# Mutating a minibinder against a Zn-ribbon OB-fold protein

The target, a Zn-ribbon domain-containing OB-fold protein from the TACK group: MSERQPEKPLPEVTPLNKPFWDAAARHEFVVQRCRRCGRFIWYPRGSCPYCGSRDLEWTRPRETGTVYASTIARVVVGNSPAWEKEMPYAVAIVDMDDGFRIYGRVLGIRPEEVRPGLRVRIDFEDLASGVAVPVFRPLGRAPDP

The starting minibinder, 67 residues long: GEFEIVDIERDGDKLYAEFESDDGDKLELEFNIEGKNDDEIREIARMLIHIVLQFLNNKFFYFKFFY

Co-folded model of the target and the binder:
Amino acid sequence: MSERQPEKPLPEVTPLNKPFWDAAARHEFVVQRCRRCGRFIWYPRGSCPYCGSRDLEWTRPRETGTVYASTIARVVVGNSPAWEKEMPYAVAIVDMDDGFRIYGRVLGIRPEEVRPGLRVRIDFEDLASGVAVPVFRPLGRAPDP
Amino acid sequence: GEFEIVDIERDGDKLYAEFESDDGDKLELEFNIEGKNDDEIREIARMLIHIVLQFLNNKFFYFKFFY
């Protein structure tokens, strides 16, 4: 007999961001690019914040970037197992090679080794049936345990 | 509960920001500030504290990384 399941921690999907999440579920990273000025646009929008054009396309940028800044999040006192299980982890602000800045968790490396200048690539973490979120992993580093 | 920043301390090449919820949970951010000047430290801390605080107060850590 099935017990009540907690609701999945799903992203808030809107008409503007649905192409991003649909692609992420296929482990594909897409962002908007303005066809008029050619700039990549992070955070889905109805019009280009640089030139005002509404002629935006979803496209696959280069999936590599360089860590601009990072921090390690740690639990000091907690009574929520979900947080304790996920920490410690590194969060980084990443300058993507195509000229936009995003942020996310860095996996596949000890949090203490995440530092400015680290080269990273986009990867995906599967969270629930049909849902994935982008994360970063070290670029060119051999897989470690 | 909702998290708030309650303390920021520097210890050598590290900066620590502490967050407390009204439920008594405590979390810490540890920054490596080696080689950073004061302006860089303020900018980095402001951005990352803001990002993490948004995650903690919505309780959906992973969904805001790219959204």

The binder's third strand pairs with the target strand running from Thr71 to Val77. Its helix lies against the target's sheet at Ala69, Ile93 and Tyr103, and its aromatic tail reaches toward the target's Trp42 and Tyr43. All structures, and all gains, losses and ties in binding, are computed rather than measured. Each step mutates the current lead, initially the starting design.

## K26N/L29F

With K26N/L29F, predicted binding is about the same, and the starting design stays. Binder Lys26 makes backbone hydrogen bonds with target Val76 and Val77, whereas Asn26 holds no steady contact. Binder Phe29 keeps the leucine's contact with target Ala73 but loses Thr71. New backbone pairing between binder Asn32 and target Ser70 may compensate.

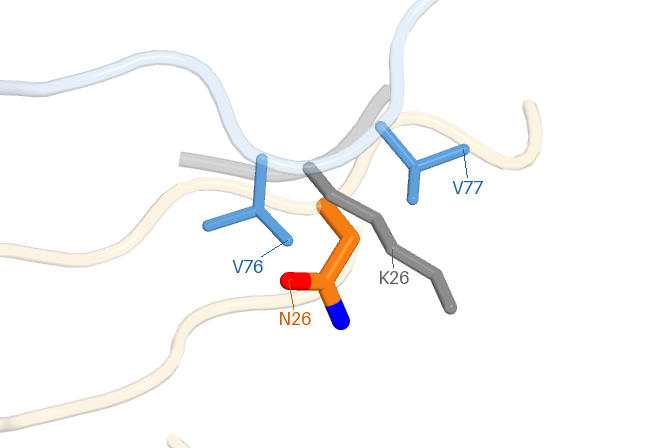
K26N beside target Val76 and Val77, with the old side chain gray, the new one orange and target residues blue. Here and below, any dashes link polar atoms that lie close in one sampled model; the text follows the consensus of the predictions, so the two can differ.

## L27E/L48E

The L27E/L48E variant is predicted to bind far more weakly and is dropped. No reliable complex emerges. In the lead, binder Leu27 rests on target Val75 and Met87, and Leu48 on target Ala69, Ser70, Thr71 and Ile93. Burying carboxylates against these largely nonpolar patches is probably too costly.

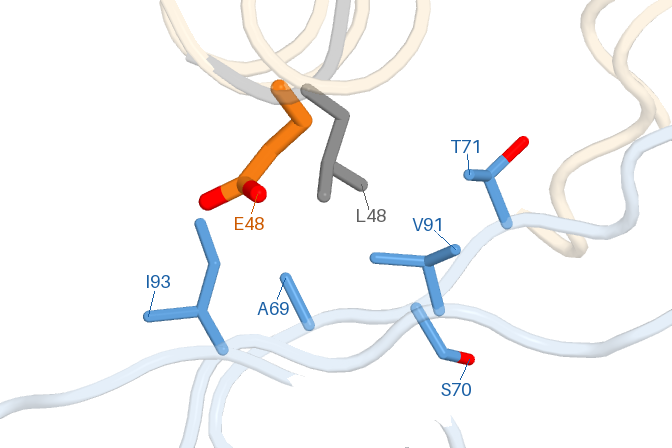
L48E, laid onto the earlier design's pose, near target Ala69, Thr71, Val91 and Ile93.

## L27E/L48R

L27E/L48R is also predicted to bind far more weakly. Again the binder finds no convincing placement, so reversing the charge at 48 brings no rescue. Because both variants carry Glu27, the two positions cannot be judged separately.

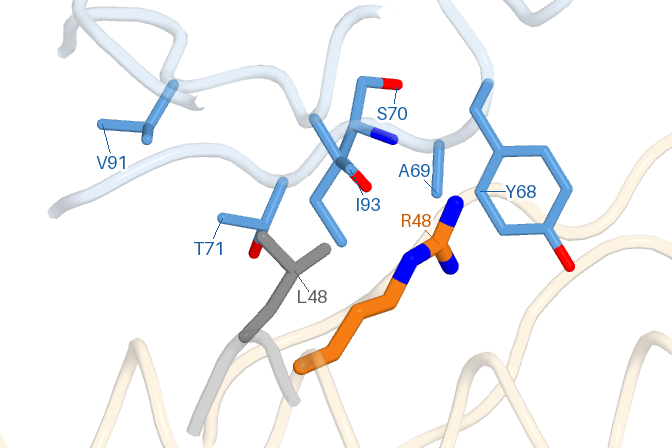
L48R near target Tyr68, Ala69, Thr71, Val91 and Ile93.

## L29F/F61M/Y62Q

L29F/F61M/Y62Q leaves predicted binding essentially unchanged and is not kept. Binder Phe29 touches target Thr71 and Ala73, as the leucine does. The pose shifts: binder residue 61 leaves target Trp83 for Phe20, Trp21 and Trp42, while residue 62 trades packing against target Val133 for a hydrogen bond to Glu12. The tail seems to have several comparable arrangements.

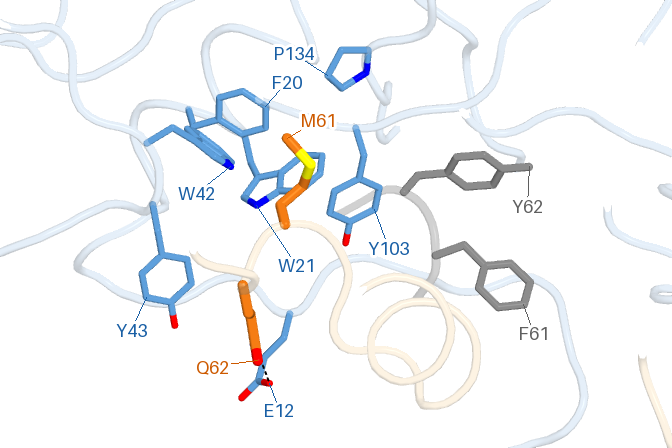
F61M/Y62Q near target Glu12, Phe20, Trp21 and Trp42, with the old binder laid onto the new pose.

## K26R/F66E

K26R/F66E is predicted to bind more tightly and becomes the current lead. Binder Arg26 preserves the lysine's backbone bonds and packing with target Val76 and Val77. Binder Phe66 lay against target Trp42, Ile102, Tyr103 and Pro134, yet Glu66 has no stable partner. The pose moves, and binder Leu56 reaches target Trp83. These contacts do not readily explain the gain.

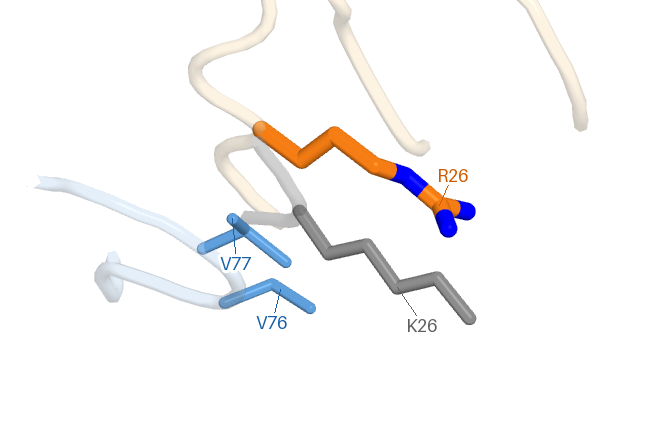
K26R beside target Val76 and Val77.

## E28R/L48F/N58Y

Adding E28R/L48F/N58Y gives a design predicted to bind more weakly, so the lead stands. Binder Arg28 retains the backbone bond to target Arg74 and adds contact with Val76. Binder Tyr58 only grazes target Pro9, which the asparagine packed against. Binder Phe48 covers the leucine's patch plus target Ala92, and its ring may crowd the space between helix and sheet.

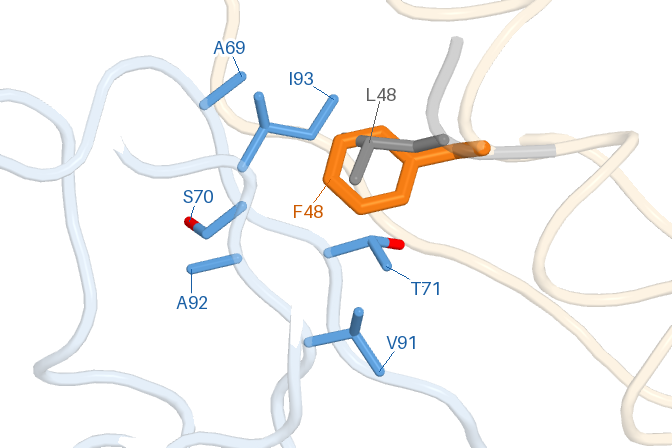
L48F against target Ala69, Ser70, Thr71, Val91, Ala92 and Ile93.

## L27V/F55Q

Tighter binding is predicted for L27V/F55Q, which takes over as the lead. The smaller binder Val27 keeps target Met87 but gives up Val75 and Trp83. Binder Phe55 was only brushing the target in the previous lead, whereas Gln55 lies against target Trp83 and Tyr89 and hydrogen bonds to Tyr89. An amide that meets a tyrosine plausibly offers more than an underused ring, though neither mutation is tested alone.

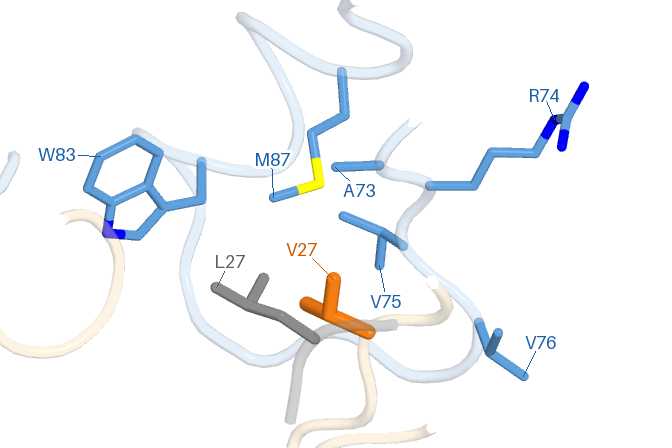
L27V near target Val75, Trp83 and Met87.

## V27I/E28R/E30D

The V27I/E28R/E30D variant is predicted to bind more tightly still, and all three mutations are carried forward. Binder Ile27 adds target Arg74 and Val75 to the valine's contact with Met87, suggesting a better fill from a side chain that also suits a strand. Binder Arg28 keeps its backbone bond to target Arg74. Binder Asp30 preserves the glutamate's salt bridge to that arginine and its backbone bonds with target Thr71 and Ile72.

Elsewhere, binder Asn32 gains a hydrogen bond to target Ser70, and the backbones of binder Phe61 and Tyr62 bond to target Tyr103. Arg28 also appeared in a weaker variant, and the credit here cannot be divided.

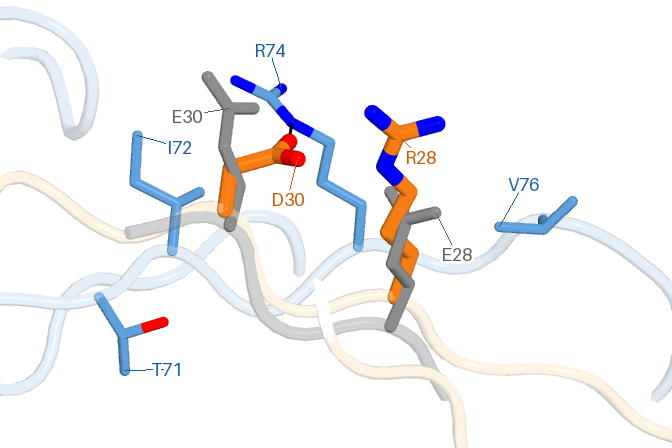
E30D and E28R beside target Thr71, Ile72, Arg74 and Val76.

## D25Y/L48F

D25Y/L48F is predicted to bind far more weakly and is set aside. Binder Asp25 hydrogen bonds to the backbone of target Asn79, while Tyr25 bonds to Ser80 instead. Binder Phe48 again spreads onto target Ala92, and binder Asn32 loses its bonds to target Ser70 and Val114. The larger ring may pry that end of the paired strands apart, although Tyr25 could also be responsible.

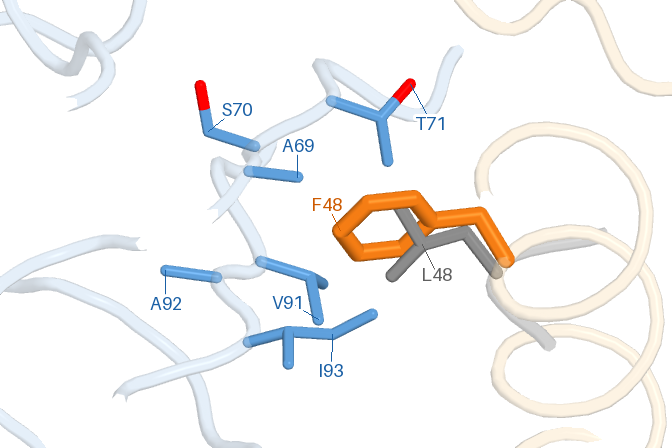
L48F among target Ala69, Ser70, Thr71, Val91, Ala92 and Ile93.

## F31Y/E40R

Predicted binding is much weaker with F31Y/E40R, and the lead is unchanged. Binder Tyr31 sits on target Thr71 as the phenylalanine does, but brings a hydroxyl that may be hard to accommodate. Binder Glu40 hardly reaches target Tyr68; Arg40 hydrogen bonds to it but comes close to target Arg101, where repulsion is likely. Binder Ile27 also loses target Arg74 and Val75.

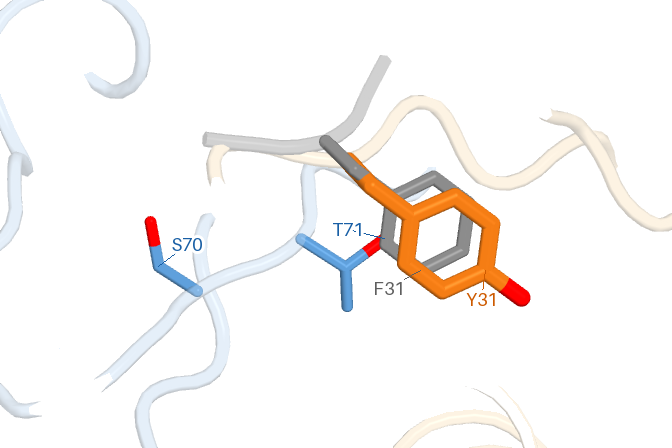
F31Y beside target Ser70 and Thr71.

## F60S/F61P

F60S/F61P is predicted to bind about as well as the lead and is not adopted. Binder Phe60 spans target Pro9, Leu10, Pro11, Trp21 and Val133, while Ser60 merely skims Pro9. Binder Pro61 loses the backbone bond to target Tyr103 but rests on Pro11, and binder Tyr62 picks up target Val133. Neighbouring residues appear able to cover for the missing ring.

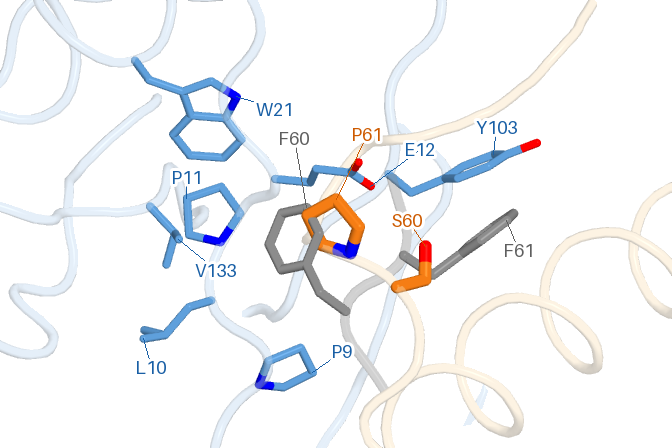
F60S/F61P near target Pro9, Pro11, Trp21, Tyr103 and Val133.

## D25Y/K59H

For D25Y/K59H the prediction is weaker binding, so neither mutation is kept. Binder His59, like the lysine, scarcely meets target Pro9. Binder Tyr25 extends beyond the aspartate's contacts with target Gly78 and Asn79 to Ser80 and Trp83. The pose shifts, costing binder Asn32 hydrogen bonds to target Ser70 and Val114, and binder Gln55 its bond to target Trp83. Both Tyr25 variants disturb Asn32, which hints that bulk at one end of the strand unsettles the other.

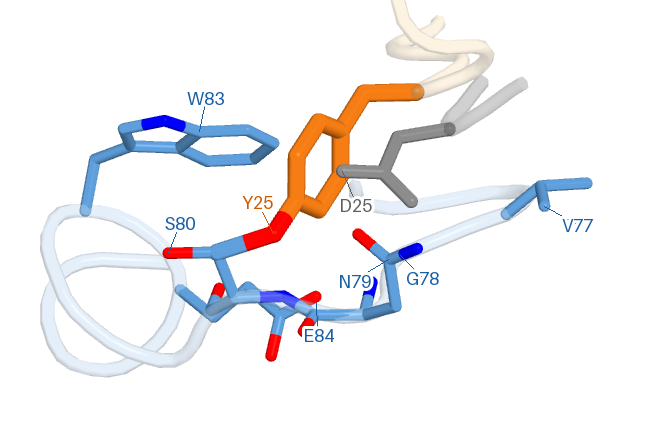
D25Y near target Gly78, Asn79, Ser80 and Trp83.

## L48P/K64R

The L48P/K64R design is predicted to bind far more weakly and is discarded. It yields no trustworthy pose. In the lead, binder Lys64 lies on target Tyr43, and arginine is a conservative replacement. Pro48 is the likelier cause, since proline disrupts a helix and cannot match the leucine's reach to target Val91 and Ile93.

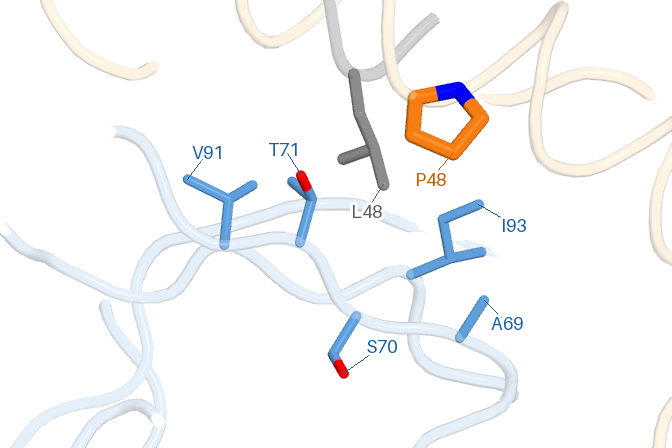
L48P near target Ala69, Ser70, Thr71, Val91 and Ile93.

## L29K/K36Q

With L29K/K36Q, the binder is predicted to bind much more weakly, and the lead holds. Binder Lys29 loses the leucine's packing on target Ala73. Binder Gln36 gives up the lysine's packing and hydrogen bond with target Tyr68. The pose changes, breaking the bonds from binder Asp25 and Arg26 to target Asn79 and Val76. Since phenylalanine was tolerated at 29, the position probably needs a nonpolar side chain more than one exact shape.

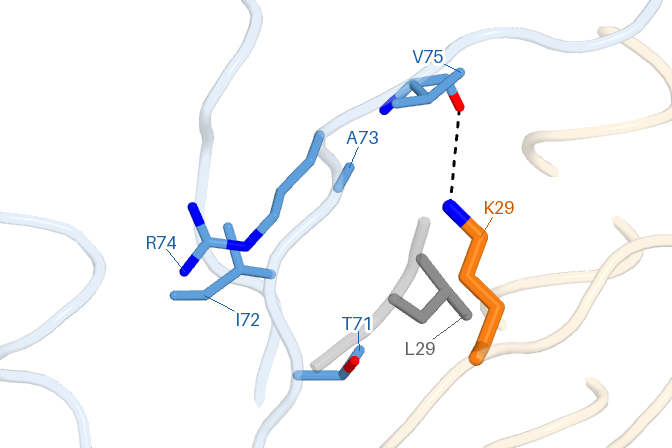
L29K near target Ala73, Arg74 and Val75.

## L29Q/Q55W

L29Q/Q55W likewise is predicted to bind far more weakly and is not retained. Binder Gln29 exchanges packing on target Ala73 for hydrogen bonds to Thr71 and the Ile72 backbone. Binder Trp55 abandons the glutamine's bonds to target Trp83 and Tyr89 and settles on Ala73 and Val91. The pose shifts, and binder Asp25 and Arg26 lose the same bonds as in the previous step. This fits a cost for polarity at 29, though the bulky tryptophan may contribute.

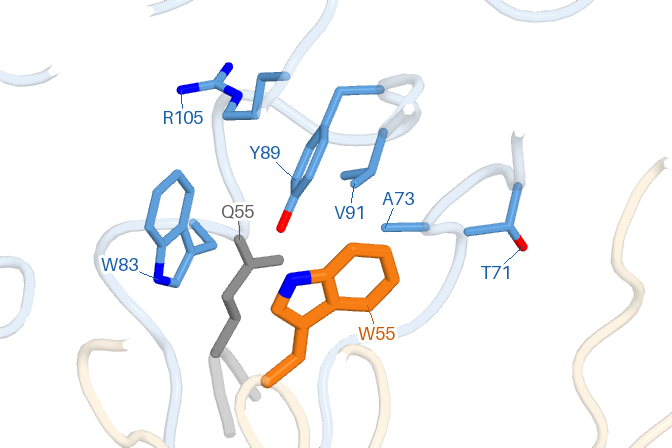
Q55W near target Ala73, Trp83, Tyr89 and Val91.

## I51E/F60M

Binding is predicted to weaken with I51E/F60M, leaving the lead in place. Binder Glu51 still touches target Tyr103, but puts a charge where isoleucine offered a nonpolar surface. Binder Met60 retains only a glancing contact with target Pro9, and in the shifted pose binder Gln55 leaves target Trp83. An earlier variant lost Phe60 without a predicted penalty, so suspicion falls mainly on Glu51.

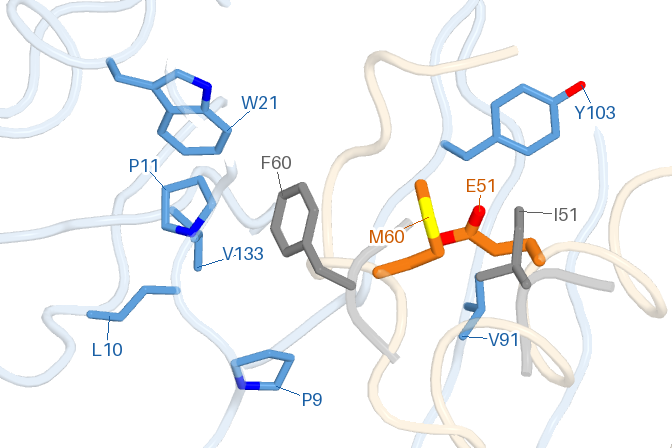
F60M and I51E near target Pro9, Trp21, Val91, Tyr103 and Val133.

## R26E/D30M

R26E/D30M is predicted to bind more weakly and is not carried forward. Binder Glu26 maintains the backbone pairing with target Val76 and Val77. Binder Met30 also keeps its backbone bonds and adds packing on target Ile72, but cannot form the aspartate's salt bridge to Arg74. That loss is the simplest explanation, though the charge reversal at 26 may matter too.

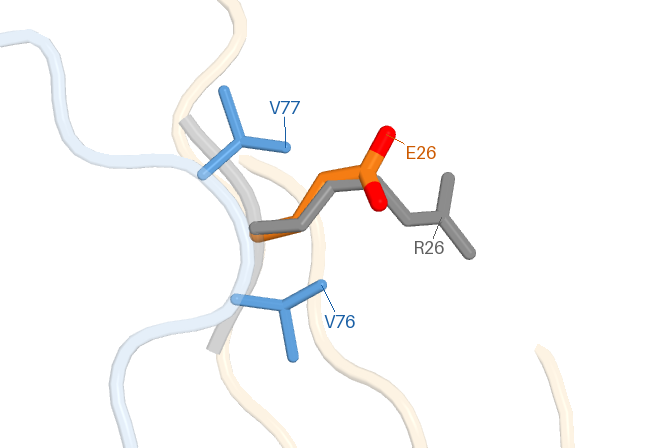
R26E beside target Val76 and Val77.

## The final design and what the predictions favor

The best design comes from the V27I/E28R/E30D step and differs from the start by K26R/L27I/E28R/E30D/F55Q/F66E. It is predicted to bind far more tightly than the start, with a confidently modelled interface.

Its sequence: GEFEIVDIERDGDKLYAEFESDDGDRIRLDFNIEGKNDDEIREIARMLIHIVLQQLNNKFFYFKFEY

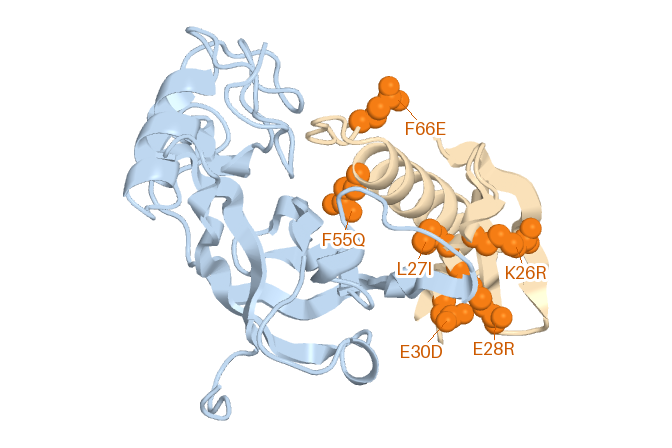
The final complex, with the target pale blue, the binder pale orange and the side chains that differ from the start as orange spheres.

The predictions favor a binder strand, residues 26 to 32, whose backbone pairs with the target from Ser70 to Val77. Along it they favor a small aspartate at 25 for target Asn79, a branched nonpolar residue at 27 for Val75 and Met87, a nonpolar residue at 29 over Ala73, and an acid at 30 for Arg74.

On the binder's helix, they favor leucine at 48 against target Val91 and Ile93, isoleucine at 51 against Tyr103, and glutamine at 55 for Trp83 and Tyr89. The tail makes extensive contacts but appears more forgiving at 60, 61, 62 and 66.

The predictions disfavor charge at binder positions 27, 48 and 51, polar residues at 29, proline or phenylalanine at 48, and tyrosine at 25. The pairing of Tyr31 with an arginine near target Arg101 also fares poorly. Because every step combines mutations, these preferences are inferences, best supported where several variants agree.